An isoleucine in a target loop, between a valine and a glycine, lay near the middle of this binding site, with a cluster of charged residues to one side. The target was a PemK-like, MazF-like toxin from a type II toxin-antitoxin system of Halobacteria. All structures and binding effects here were computed, not measured.

Target: MSDHNFDHERGEVVWYPALFADYDRPFLIVSTDDHPFYRDEYVALSITTTDLEASIRIGEDDWVIGELPKESHVKPWNPAIVKADEILSVAGAVTTDLVDRAVDDLASICGRGPEYER

Starting 93-residue minibinder: PDIRITANPMLLTATDPDGSTVKVLIWLKRDGDRTVVLLLLRIKEPGAKTAPIRPYRYVEPDRDAAAAFVEENLRAFVAERRLTNVTLTELPQ

Computed backbone of the complex, before any changes:
Amino acid sequence: MSDHNFDHERGEVVWYPALFADYDRPFLIVSTDDHPFYRDEYVALSITTTDLEASIRIGEDDWVIGELPKESHVKPWNPAIVKADEILSVAGAVTTDLVDRAVDDLASICGRGPEYER
Amino acid sequence: PDIRITANPMLLTATDPDGSTVKVLIWLKRDGDRTVVLLLLRIKEPGAKTAPIRPYRYVEPDRDAAAAFVEENLRAFVAERRLTNVTLTELPQ
Repeated sequence: MSDHNFDHERGEVVWYPALFADYDRPFLIVSTDDHPFYRDEYVALSITTTDLEASIRIGEDDWVIGELPKESHVKPWNPAIVKADEILSVAGAVTTDLVDRAVDDLASICGRGPEYER
Repeated sequence: PDIRITANPMLLTATDPDGSTVKVLIWLKRDGDRTVVLLLLRIKEPGAKTAPIRPYRYVEPDRDAAAAFVEENLRAFVAERRLTNVTLTELPQ
């Protein structure tokens, strides 16, 4: 418990246990400390090694620090709740531009009302 | 090089005498009336494919204290490990 870090920042890529599999999976943290349960949980997007349509490749220049063992892709359509106490370790962190693109893609998939409030 | 924490986040990059690449990613976050320092440290040896990330967390009374804490500790880290090619970069937030 003393070696477990509950503070994670937008842009971190973390290793997380798969609930019904014997291997870990990476997730991209997209939420900020504005999350109402910050430090308890995060909004994240799953990452795959499969080059799926609409996925976002994480290129070499997208990493600020760290890496994943294989070329990987963010799935913007696949958000998840990541519990802080289940995060195994940090794989690295990616650029804000990559996170913003992924979040924009999720928002586009979810749609916004016909109103223009901004 | 001048080690000043002027933005959030910041990235320190350097090389140690055996050629390892050193990176430290730094966030300062407000937590109530305190400021949290979050650091990710990575030291990658020459020729290695990967290297682990080591996270660190510190709590300071305010942002100025947190910045001073990081600056002092990064200067000590640079000196003690004899790091060269030290740069400290503001990252887009």

Substitutions were all in the binder. Each design was built on and compared with the best so far, called the working design.

## Design 1

Thr50 went to Val and Ile53 to Gly. In a binder loop, Thr50 had touched target Glu67, and Ile53 had rested on target Ile65, Val90, Ala91 and Gly92. The pair seemed strongly unfavorable to predicted binding and was dropped. No reliable pose emerged, perhaps because glycine left that hydrophobic patch uncovered.

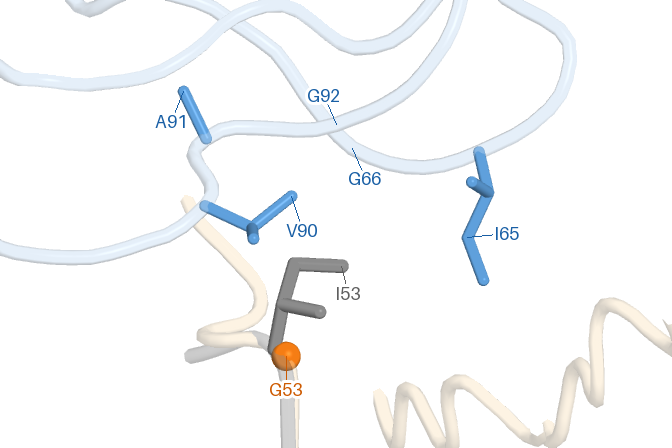
Ile53 to Gly on the earlier pose, near target Ile65 and Val90, with the old side chain gray, the new orange and target residues blue. These views use one predicted model apiece and draw its polar contacts as dashes; only those that persist from model to model count as bonds in the text.

## Design 2

Ser20 went to Asn and Trp27 to Arg. Ser20 had no steady contact, while Trp27, on strand 2, lay against target Glu9 and Glu12. Once these were introduced, the binder was predicted to bind more tightly, and this became the working design. Arg27 kept both contacts and added a salt bridge to Glu12, while Asn20 made none. A cation probably suited this acidic spot better than an indole.

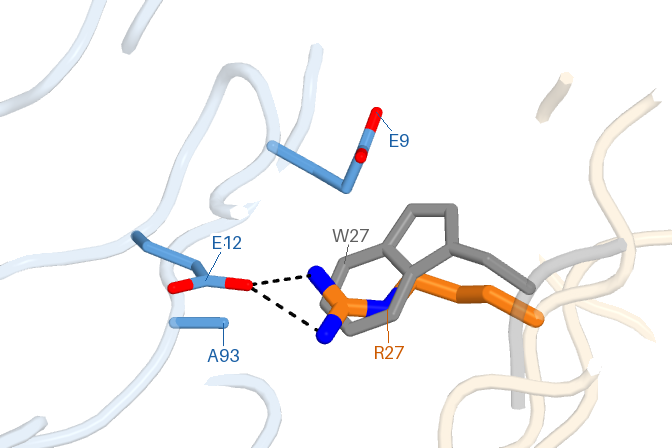
Trp27 to Arg, beside target Glu9 and Glu12.

## Design 3

Ile53 went to Val and Arg57 to Tyr. Ile53 had covered the hydrophobic patch, and Arg57, on strand 4, had touched target Phe6 and formed a salt bridge with Asp7. Taken together, they appeared to disfavor modelled binding and were dropped. The shorter Val53 lost target Ile65 and Gly92. Tyr57 lay along target His4 to Asp7, without the salt bridge. Either loss could have mattered.

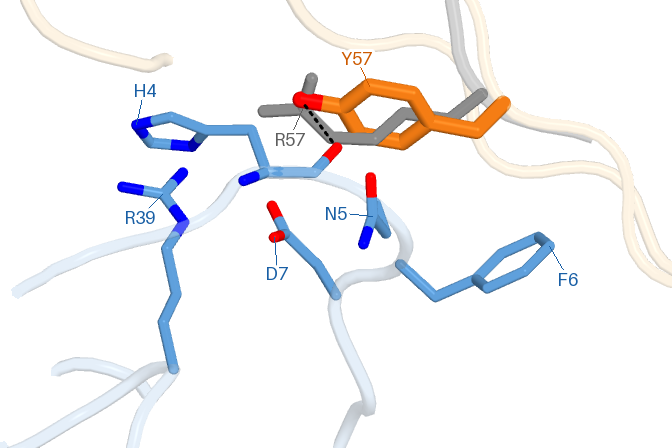
Arg57 to Tyr, near target His4, Asn5, Phe6 and Asp7.

## Design 4

Lys29 went to Asn, Leu40 to Ala and Arg57 to Ile. Lys29 had paired with target Glu9 and Asp33, Leu40 had touched target Ile65, and Arg57 had paired with target Asp7. What these did was sharply reduce predicted binding, and none was kept. The complex could not be modelled confidently, plausibly because two cations and a hydrophobic contact went at once.

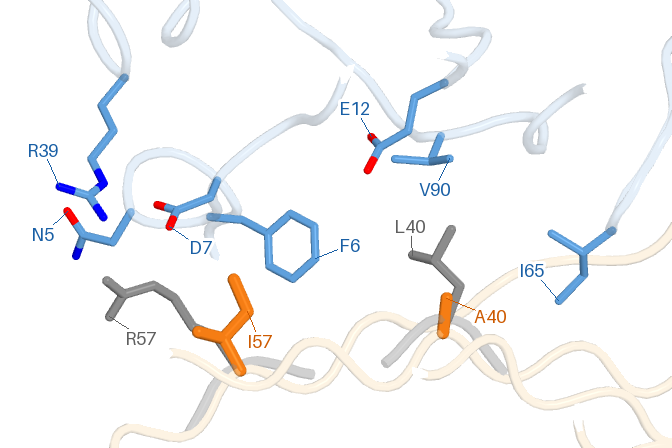
Arg57 to Ile and Leu40 to Ala on the earlier pose, near target Phe6, Asp7 and Ile65.

## Design 5

Leu40 went to Phe and Gln93 to Ser. Leu40, on strand 3, had met target Ile65, and Gln93 only grazed target Thr96. The pair seemed highly unfavorable to computed binding and was discarded. Ser93 still grazed Thr96, but Phe40 touched target Phe6 and Val90 instead of Ile65. Binder Ile53 lost target Val90, Ala91 and Gly92, suggesting that the ring crowded it out.

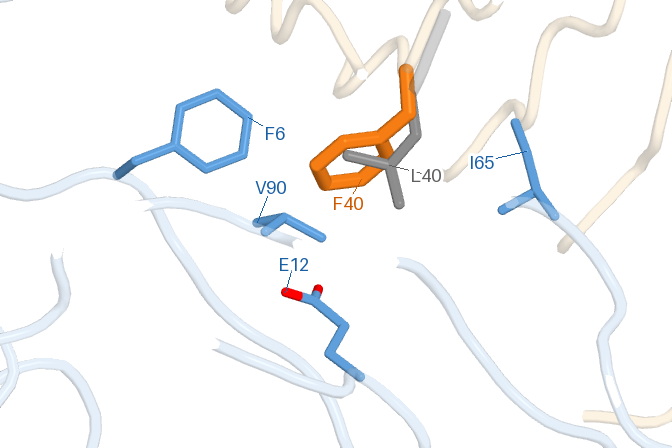
Leu40 to Phe, among target Phe6, Ile65 and Val90.

## Design 6

Asp31 went to Glu, Leu38 to Tyr and Pro55 to Glu. Asp31 had paired with target Arg39, Leu38 had touched target Phe6, Asp7 and Glu9, and Pro55 had touched Phe6. With these in place, the binder was predicted to be much weaker, so they were dropped. Tyr38 of the binder hydrogen-bonded to Asp7, and Glu31 kept its salt bridge but came near Asp7's like charge. Glu55 sat against target Phe6 and Val90, probably a poor setting for a carboxylate, and binder Ile53 lost part of its patch.

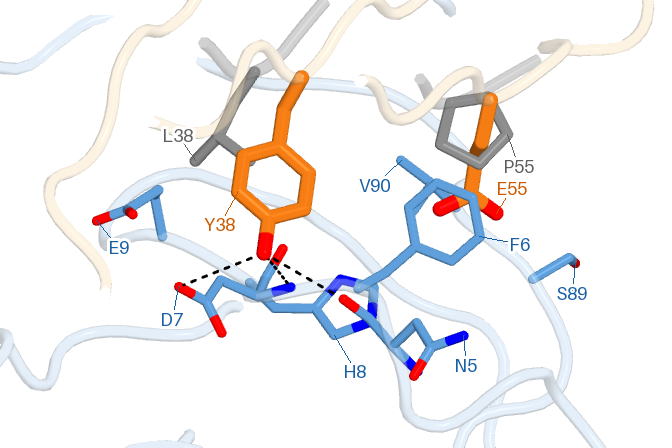
Leu38 to Tyr and Pro55 to Glu, near target Phe6, Asp7 and Val90.

## Design 7

Leu38 went to Met and Ile53 to Glu. Leu38 had lain against target Phe6, Asp7 and Glu9, and Ile53 against the patch around target Val90. Together they appeared to disfavor predicted binding strongly and were not kept. No dependable pose was found. Putting a charge on a nonpolar surface was the likelier cause.

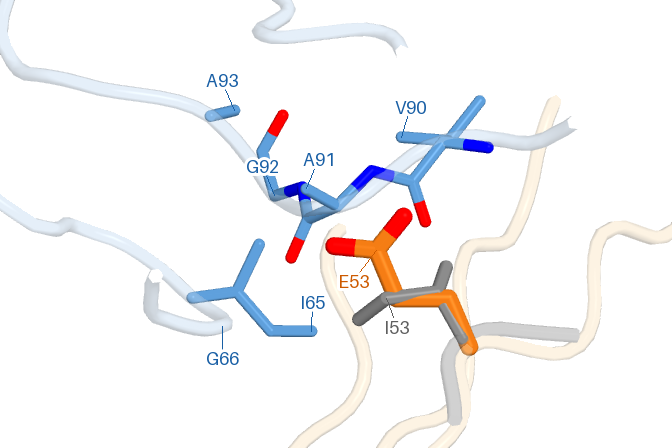
Ile53 to Glu on the earlier pose, facing target Ile65, Val90, Ala91 and Gly92.

## Design 8

Leu39 went to Gln and Lys49 to Asn. Leu39 had only brushed target Phe6, and Lys49 target Glu67 and Pro69. Basically, this left predicted binding as it was, and the working design stood. Gln39 made no steady contact, while Asn49 hydrogen-bonded to the Pro69 backbone. Both positions seemed peripheral.

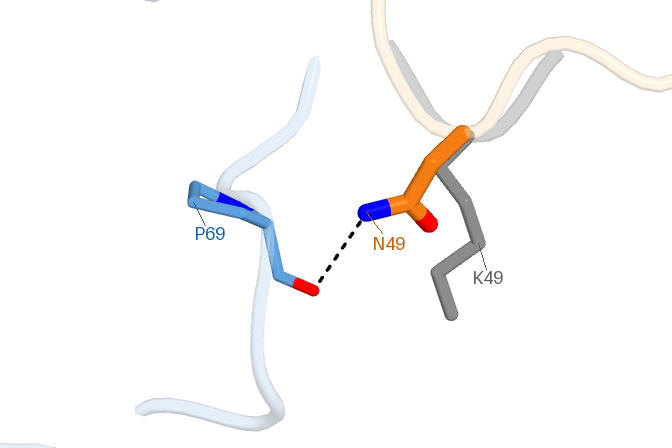
Lys49 to Asn, beside target Pro69.

## Design 9

Pro9 went to Val, Arg34 to Glu and Arg42 to Asn. Only Arg42, on strand 3, had steady contacts, touching target Ile65 and Gly66 and pairing with Glu67. The set seemed favorable to predicted binding and entered the working design. Asn42 touched only Ile65, and Val9 and Glu34 made no steady contact. However, binder Lys44 took over the Glu67 salt bridge, and binder Lys29 gained a hydrogen bond to target Tyr38. Removing arginine may have opened Glu67 to Lys44.

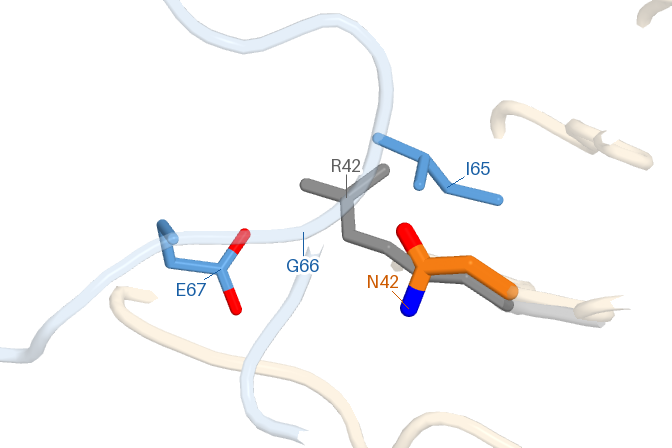
Arg42 to Asn, near target Ile65, Gly66 and Glu67.

## Design 10

Leu41 went to Phe and Asn42 to His. Leu41 had grazed target Ile65, and Asn42 had rested on it. Once these were in, the model indicated a tighter binder, and both were carried forward. Phe41 still only grazed Ile65, whereas His42 touched target Ile65 and Gly66 and hydrogen-bonded to Glu67. Histidine probably restored contact without displacing binder Lys44.

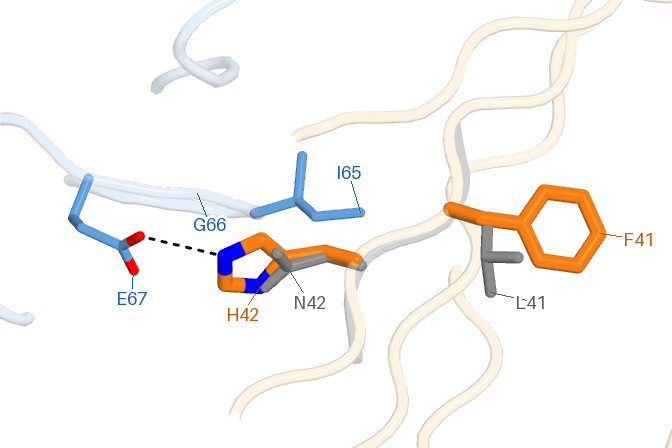
Asn42 to His and Leu41 to Phe, near target Ile65, Gly66 and Glu67.

## Design 11

Asn8 went to Asp, Lys29 to Arg and His42 to Arg. Asn8 had no steady contact, Lys29 had bonded to target Glu9, Asp33 and Tyr38, and His42 to target Glu67. As a group, they appeared to disfavor computed binding and were dropped. Arg42 paired with Glu67 while binder Lys44 lost it, again suggesting competition. Arg29 traded the Asp33 salt bridge for one with target Asp7 and approached the like charge of target Arg39.

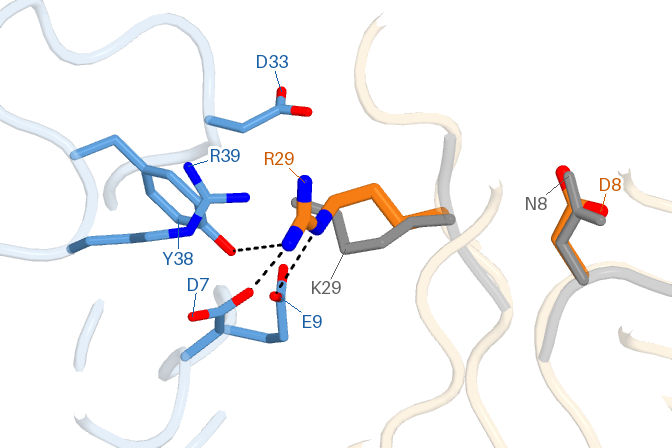
Lys29 to Arg and Asn8 to Asp, with target Asp7, Glu9, Asp33, Tyr38 and Arg39.

## Design 12

Arg27 went to Pro and Lys29 to Arg. Arg27 by now touched only target Glu9, and Lys29 held target Glu9, Asp33 and Tyr38. Their net effect was to reduce predicted binding, and neither was kept. Arg29 retained both salt bridges but lost the Tyr38 hydrogen bond. Pro27 hardly reached Glu9 and, lacking a backbone NH, may have disturbed its strand.

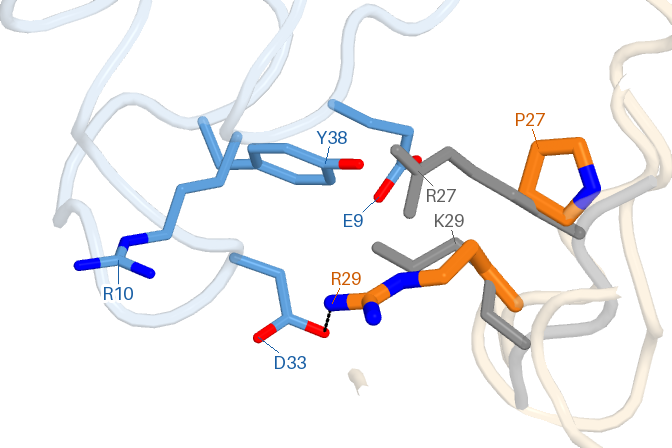
Lys29 to Arg and Arg27 to Pro, near target Glu9, Asp33 and Tyr38.

## Design 13

His42 and Arg57 both went to Gln. His42 had hydrogen-bonded to target Glu67, and Arg57 had paired with target Asp7. The change seemed inconsequential for predicted binding and was not adopted. Gln42 hydrogen-bonded to Glu67 and the target Gly66 backbone, and Gln57 to Asp7's side chain and backbone. Binder Lys29 shifted its salt bridging from target Glu9 and Asp33 to Asp7. Neutral donors apparently could serve at both substituted positions.

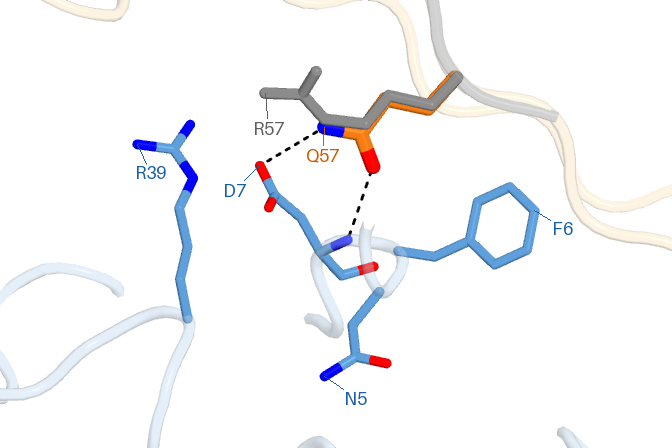
Arg57 to Gln, near target Phe6, Asp7 and Arg39.

## Design 14

Ala51 and Arg57 both went to Phe. Ala51's backbone had hydrogen-bonded to target Glu67, and Arg57 had engaged target Phe6 and Asp7. With these introduced, the binder was expected to be far weaker, and they were discarded. Phe57 touched only Phe6, and Phe51 scarcely met Glu67. Binder Thr50 and His42 also lost their hold on Glu67, so the ring may have dislodged the loop.

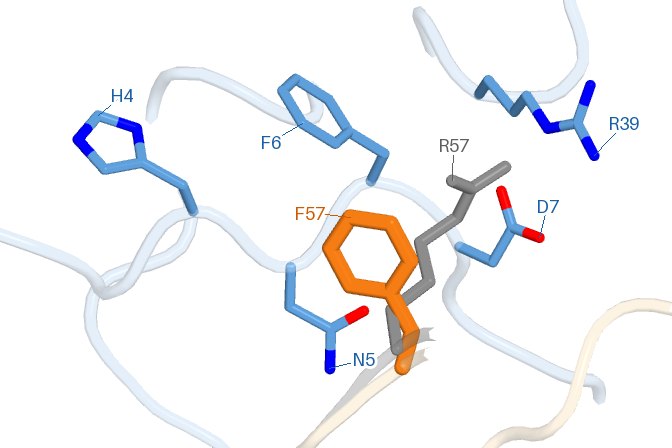
Arg57 to Phe, near target Phe6 and Asp7.

## Design 15

Lys23 went to Leu, Val24 to Leu and Lys44 to Arg. Lys23 had touched target Ile65 and hydrogen-bonded to the Val64 backbone, Val24 had grazed Ile65, and Lys44 had paired with target Glu67. Together they appeared to disfavor modelled binding heavily and were dropped. Leu23 lost the hydrogen bond, Leu24 still grazed Ile65, and Arg44 hardly reached Glu67. Binder His42 and Ala51 lost their bonds to Glu67 too, suggesting that this polar network had loosened.

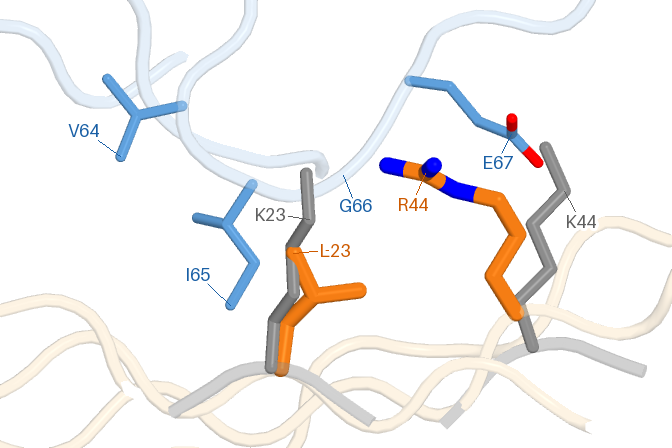
Lys23 to Leu and Lys44 to Arg, along target Val64 to Glu67.

## Design 16

Leu11 went to Ser and Ile53 to Leu. Leu11 had touched target Val64, and Ile53 the hydrophobic patch. What the pair did was lower predicted binding, so it was not kept. Ser11 made no steady contact, Leu53 missed target Ala91, and binder Lys23 lost its bond to Val64. Reduced coverage at either site could explain this.

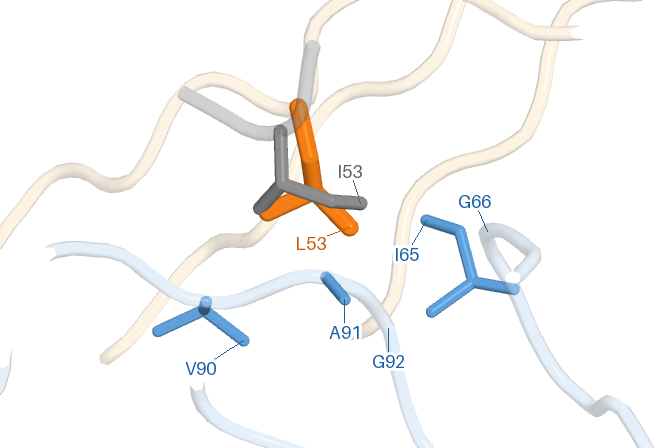
Ile53 to Leu, against target Ile65, Val90 and Gly92.

## The overall best

Design 10 was best, with a confidently modelled interface and far better predicted binding than the start. It carried Pro9 to Val, Ser20 to Asn, Trp27 to Arg, Arg34 to Glu, Leu41 to Phe and Arg42 to His.

Final sequence: PDIRITANVMLLTATDPDGNTVKVLIRLKRDGDETVVLLLFHIKEPGAKTAPIRPYRYVEPDRDAAAAFVEENLRAFVAERRLTNVTLTELPQ

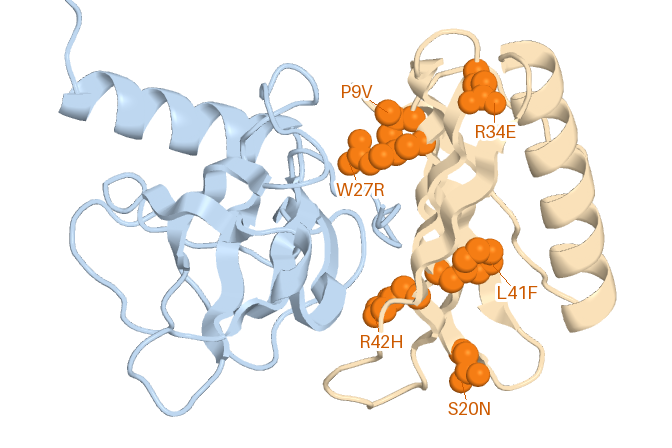
The final complex, with the target pale blue, the binder pale orange and side chains differing from the start as orange spheres.

## What the predictions favored

Substitutions always came in groups, so preferences at single positions were inferred. The predictions favored aliphatic side chains over the target's hydrophobic residues: binder Ile53 on Ile65 and Val90 to Gly92, binder Leu40 and Leu25 on Ile65, and binder Leu11 on Val64. Every design that replaced Ile53 or Leu40 fared worse.

Target Glu67 was best served by binder Lys44, the backbone of a small Ala51, and histidine or glutamine at 42. Binder Lys23 bonded to the target Val64 backbone. On the charged side, the predictions favored binder Arg27 near target Glu9, Lys29 between target Glu9 and Asp33, Asp31 opposite target Arg39, and arginine or glutamine at 57 for target Asp7.

They argued against acids at binder positions 53 and 55, aromatic rings at 40, 51 and 57, proline at 27, and arginine at 29, 42 or 44.